# Side-chain changes in a minibinder against an AMP-binding enzyme C-terminal domain

The target, an AMP-binding enzyme C-terminal domain-containing protein from Desulfallaceae: MTDTLSPNTLVLQVRKMEKALITHPNVADAVVIPQHSPAGEQRIRAFVEPADPPPSAESILAHFKNDWPDIQVPVDIIFKSIPRTPSGKVIRQQLLDS

The starting design, an 85-residue minibinder: HNVSPAMMYIALRYFYYIENSVEDLADRYLAKGRVSRGAMERLLREVEGMVDRKLSEYGVTEPEIRRNVKEMARDYAEYYVEENQ

The site combined a nonpolar patch, including target P7, L10, V11 and P34, with the basic residues R15, K19, K89 and R92. The binder's first helix ran from the nonpolar patch to target R92 and K89, while its third followed the target helix from P7 to K19.

All structures and binding effects described here were computed, and none was measured. Each round made a change to the incumbent, the best design up to that point.

## Round 1: Y79R

Y79R, in the binder's third helix, came out far behind the starting design in the prediction. The tyrosine had rested against target L12 and R15, whereas the arginine variant could not be placed reliably on the target. Trading an aromatic ring for a positive charge beside R15 probably cost packing and added repulsion.

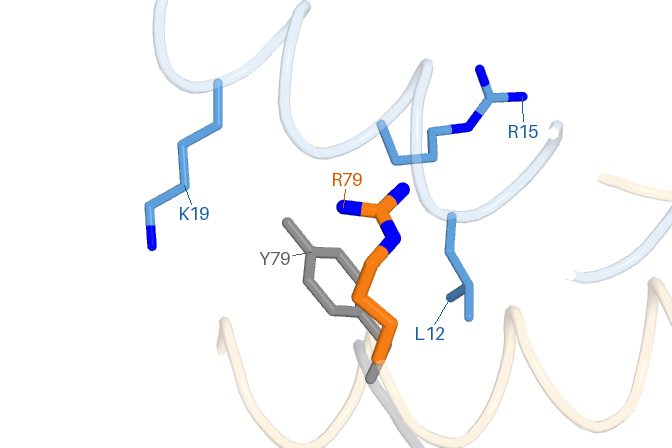
Y79R beside target L12, R15 and K19, with the old side chain gray, the new one orange and target residues blue. The close-ups each come from a single predicted structure, whose polar contacts are dashed; only those that persist from model to model count as bonds in the text.

## Round 2: Y9R

With Y9R in the first helix, predicted affinity was about the same, and the starting design stayed. Tyrosine had touched target Q35 and H36, and arginine kept only H36. Binder M8 also lost target L10, and binder Y76 lost target V11, suggesting that this part of the interface tolerated some rearrangement.

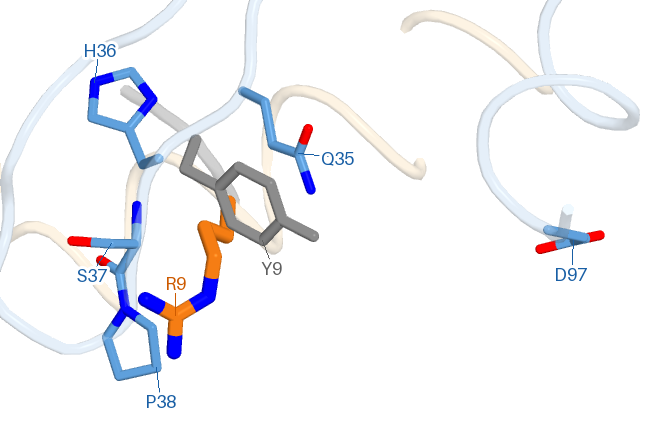
Y9R with target Q35, H36, S37, P38 and D97.

## Round 3: E19R

E19R was predicted to weaken binding. From the first helix, the glutamate had formed salt bridges with target R15 and R92, and after the charge reversal no dependable binding arrangement emerged. The likely cause was repulsion from placing an arginine between target arginines.

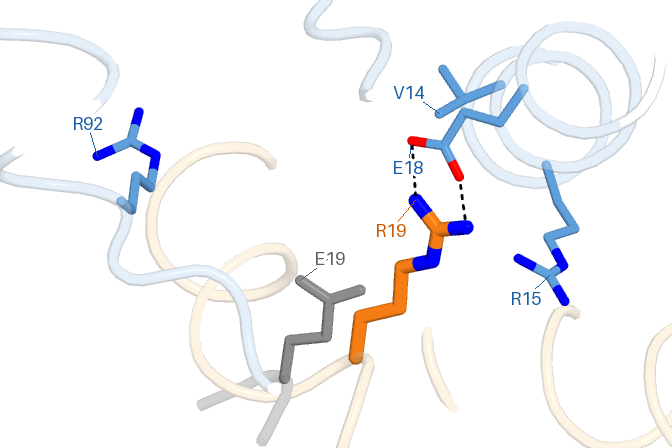
E19R among target V14, R15, E18 and R92.

## Round 4: A11L

A11L ranked far higher and became the incumbent. Alanine at this first-helix position had made no stable contact with the target, but the longer leucine reached target P7. Binder N2, Y16 and M72 gained contacts with target T4, P34 and N8, respectively, while binder M72 and Y76 left target V11. Covering the nonpolar proline ring with leucine plausibly filled a gap and seated the helix better.

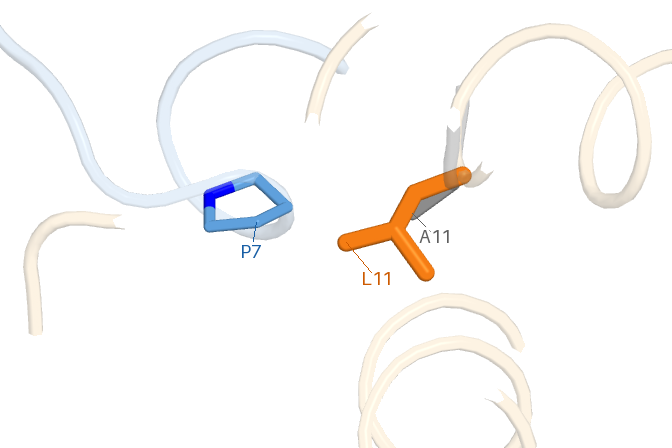
A11L next to target P7.

## Round 5: R13N

R13N was inferior by the score to the new incumbent. The first-helix arginine had lain along target L96 and paired with D97, whereas the short, neutral asparagine held neither. Nearby, binder Y16, Y17 and E19 lost their packing against target L96, Q93 and R92, respectively. Reduced reach or the missing charge could have been responsible.

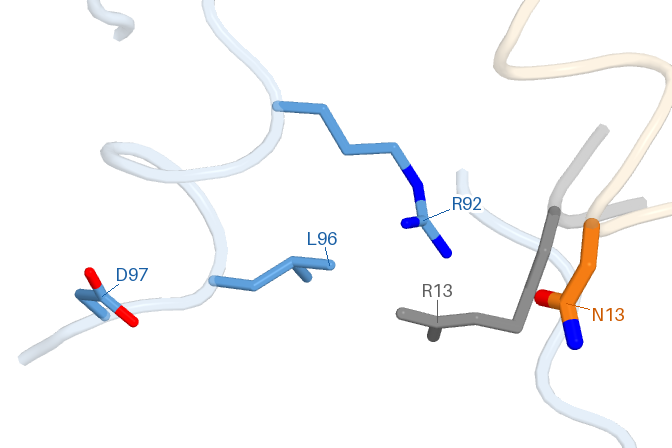
R13N with target R92, L96 and D97.

## Round 6: Y79Q

Predicted affinity was lower with Y79Q. Glutamine preserved the contact with target L12 but gave up R15, which also lost its salt bridge to binder E19 and gained one to binder E83. Binder N2 parted from target T4. Since a neutral replacement also fell behind, the tyrosine ring itself appeared to matter, perhaps as a flat surface for R15 to lie against.

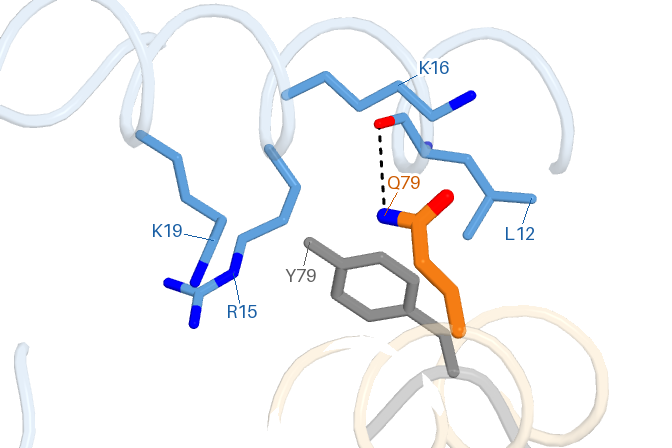
Y79Q near target L12, R15, K16 and K19.

## Round 7: E23Y

E23Y, in the first helix, ranked far lower. In the incumbent, the glutamate formed a salt bridge with target R15 and leaned against K89. The tyrosine variant's position on the target was too uncertain to read contacts from, but removing an acid from these basic surroundings was a plausible part of the cost.

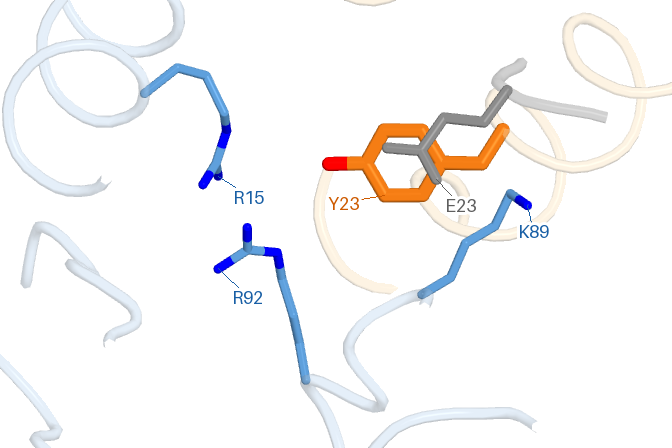
E23Y among target R15, K89 and R92.

## Round 8: E23Q

E23Q came out behind in the prediction. Glutamine still touched target K89, but the salt bridge with R15 disappeared, as did the contact between binder Y16 and target P34. Glutamine is nearly the same size and shape as glutamate, so the comparison pointed to negative charge as the useful property here.

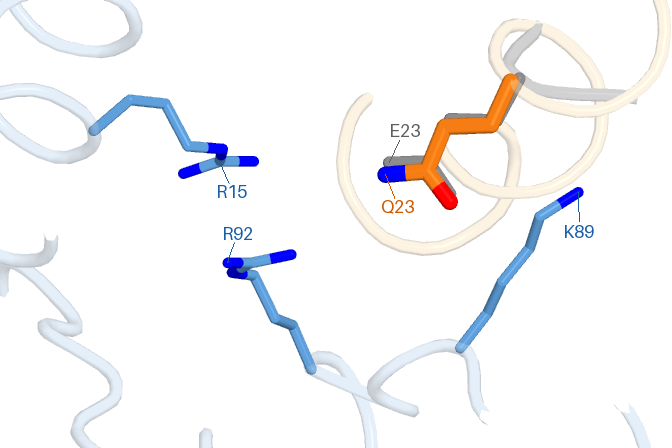
E23Q with target R15, K89 and R92.

## Round 9: A73S

A73S, in the third helix, was predicted to weaken binding. Neither residue made a lasting target contact, yet binder R13, Y16 and Y17 lost their respective links to target D97, L96 and Q93. The effect was presumably indirect: serine is more polar and less favorable in a helix than alanine, and may have disturbed the binder's own packing.

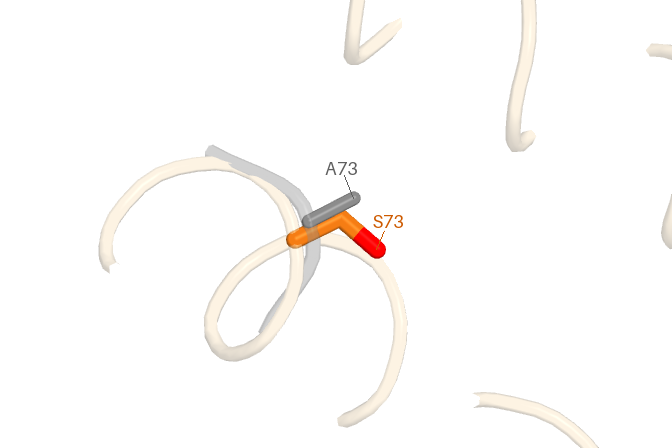
A73S, with no target residue close enough to be drawn.

## Round 10: D27F

The D27F variant ranked lower than the incumbent. The first-helix aspartate had paired with target K89, and phenylalanine found no steady partner. The links to target D97, L96 and Q93 were lost as in the previous round, although binder Y79 gained target K16. An acid seemed better suited than a hydrophobic ring to the lysine's charged tip.

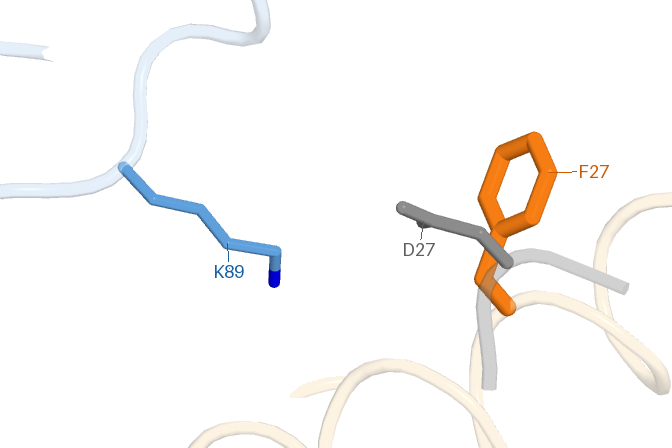
D27F beside target K89.

## Round 11: R13K

R13K finished about level in the prediction and was not carried forward. Lysine did not maintain arginine's contacts with target L96 and D97, and the same neighboring contacts vanished as with R13N, while binder N20 gained target K89. The contacts thus did little to explain why lysine was tolerated and asparagine was not. Positive charge near D97 may have helped even without a stable salt bridge.

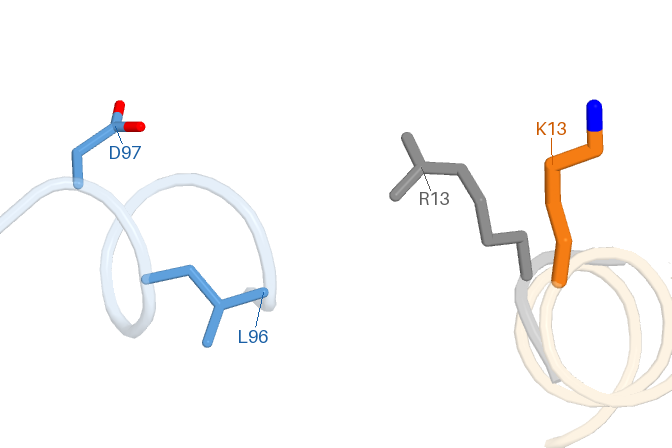
R13K near target L96 and D97.

## Round 12: D75N

By the score, D75N was inferior. Both side chains hydrogen-bonded to target N8 from the third helix. Around them, binder E71 gained a hydrogen bond and packing with N8, and binder M72 exchanged its packing there for a backbone hydrogen bond. These contacts did not explain the decline, though losing a negative charge against a basic site might have contributed.

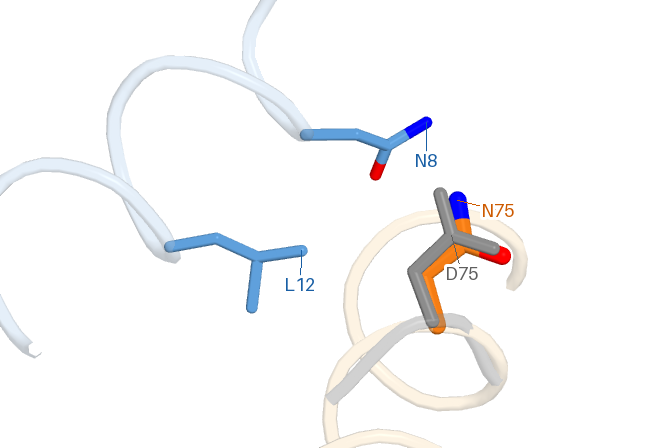
D75N with target N8 and L12.

## Round 13: E23W

E23W had lower predicted affinity than the incumbent. Tryptophan lay against target K89 and V90 but could not replace the salt bridge to R15. That arginine also lost binder E19 and Y76 and paired with binder E83. New contacts with target L5 and K16 elsewhere apparently did not compensate, and all three replacements of binder E23 were consistent with a need for its charge.

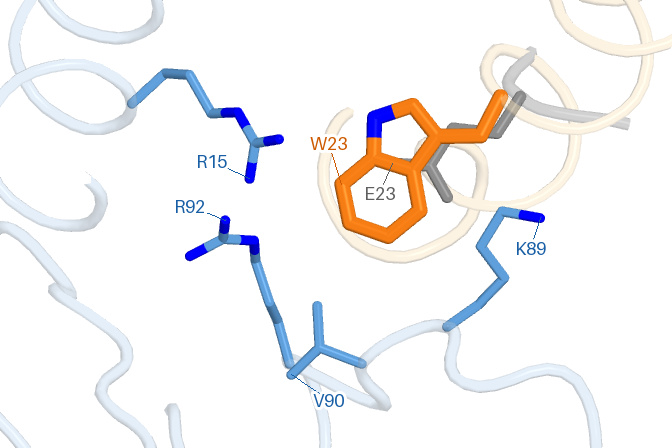
E23W among target R15, K89, V90 and R92.

## Round 14: N2F

N2F, in the binder's N-terminal loop, came out behind in the prediction. Phenylalanine kept asparagine's contact with target T4 and added L5, while binder N20 gained target K89. The added contacts left the result unexplained. One possibility was that a large hydrophobic ring remained too exposed between these loops.

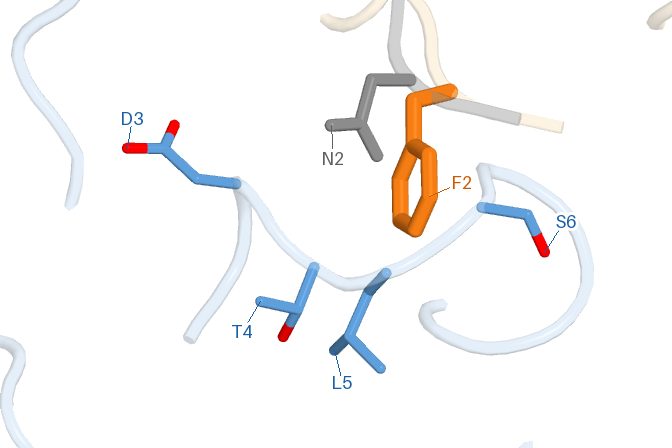
N2F alongside target D3, T4, L5 and S6.

## Round 15: M72L

M72L ranked lower. Methionine had touched target P7 and N8 from the third helix, and leucine retained those contacts and added V11, so no lost interaction accounted for the outcome. The flexible, unbranched methionine may have fitted this surface more comfortably than a branched side chain.

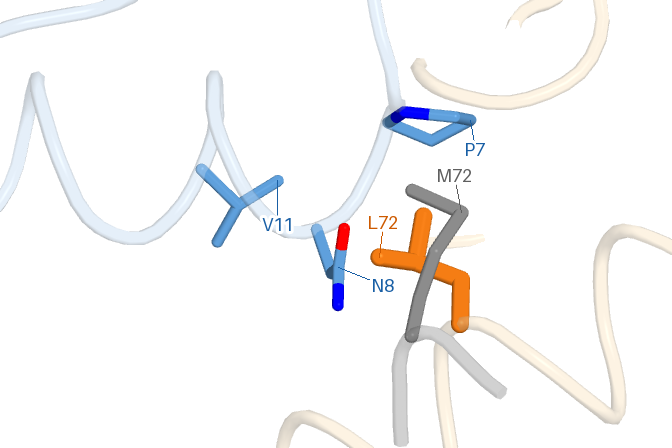
M72L with target P7, N8 and V11.

## Round 16: E71S

E71S was predicted to strengthen binding and joined A11L in the incumbent. The third-helix glutamate had only grazed target N8. Serine formed hydrogen bonds with it, including through the backbone, and contacts elsewhere were unchanged. A short side chain with its hydroxyl close to the helix probably matched the distance to N8 better.

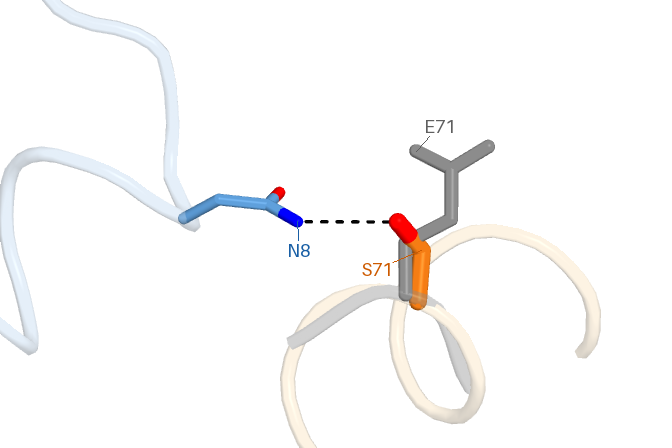
E71S next to target N8.

## Round 17: Y17A

Y17A came out ahead in the prediction and was carried forward with A11L and E71S. The first-helix tyrosine had rested on target Q93, which alanine scarcely reached, and no new contact appeared to explain the gain. Alanine's strong preference for helices, or the removal of a bulky ring beside a polar residue, may have outweighed the lost packing.

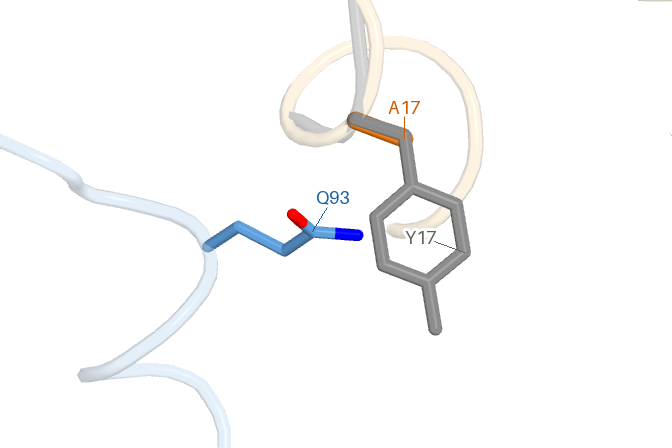
Y17A beside target Q93.

## Round 18: L11A

L11A, a return to the starting residue, ranked far lower, and leucine stayed. Alanine lost target P7, while binder N2, P5 and M8 separated from target T4, G40 and H36, respectively. Binder Y9 picked up target Q35 and H36, and binder R13 picked up target L96, evidently without making up the difference. The reversal supported the reading that leucine seated this end of the helix, even with S71 and A17 present.

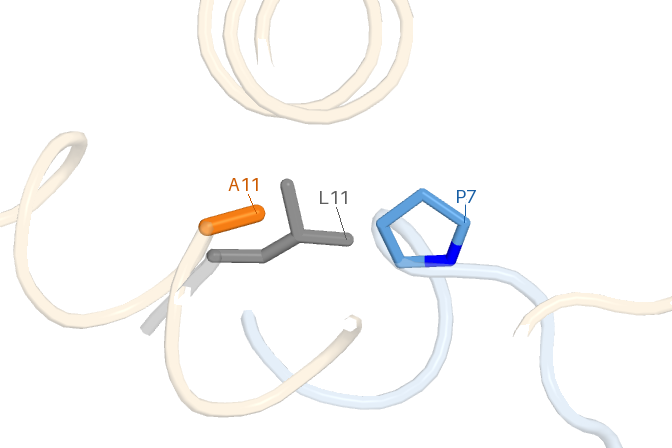
L11A next to target P7.

## Round 19: P5H

P5H left predicted affinity essentially unchanged, and the incumbent was retained. Near the start of the first helix, proline had touched target G40. Histidine kept that contact and added packing and a hydrogen bond with target H36. Meanwhile binder L12 lost H36 and binder M72 gained target V11, so the gains and losses may have offset one another.

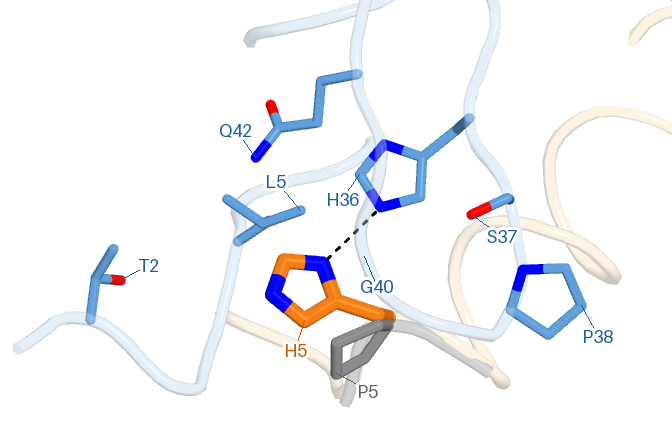
P5H with nearby target residues, including H36, S37, P38 and G40.

## The design with A11L, Y17A and E71S

The best design was the incumbent from round 17, which ranked far higher than the start and had a confidently predicted interface.

Its sequence: HNVSPAMMYILLRYFYAIENSVEDLADRYLAKGRVSRGAMERLLREVEGMVDRKLSEYGVTEPEIRRNVKSMARDYAEYYVEENQ

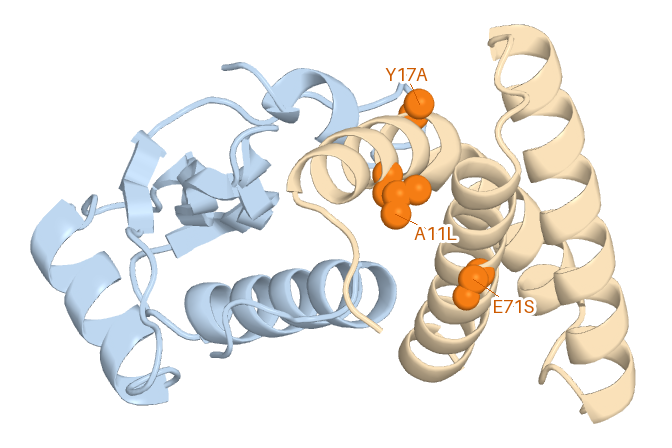
The final complex, with the target pale blue, the binder pale orange and the side chains changed by A11L, Y17A and E71S as orange spheres.

## What the predictions favored against this target

The predictions favored hydrophobic cover for target P7. Leucine at binder position 11 was far superior to alanine by the score in both directions of the exchange, and binder V3, M8 and M72 met the same proline. At position 72, methionine was preferred to leucine. Binder L12, F15 and Y16 extended the nonpolar face over target L10, V11, P34 and L96, although they were never varied.

The basic part of the site favored acids: binder E19 against target R15 and R92, E23 against R15, and D27 against K89. Every replacement tried at these positions ranked lower. Tyrosine at binder position 79, lying against target L12 and R15, came out ahead of both glutamine and arginine. Target N8 was best served by short hydrogen-bonding side chains, serine at binder position 71 and aspartate at 75.

Elsewhere on the binder, the predictions preferred a long, positive residue at 13, near target D97, and alanine at 17 and 73, while positions 5 and 9 tolerated the changes tried. They argued against placing positive charge beside target R15, replacing the acids at 23, 27 or 75 with neutral residues, or adding an aromatic ring to the N-terminal loop, even when such changes brought extra contacts.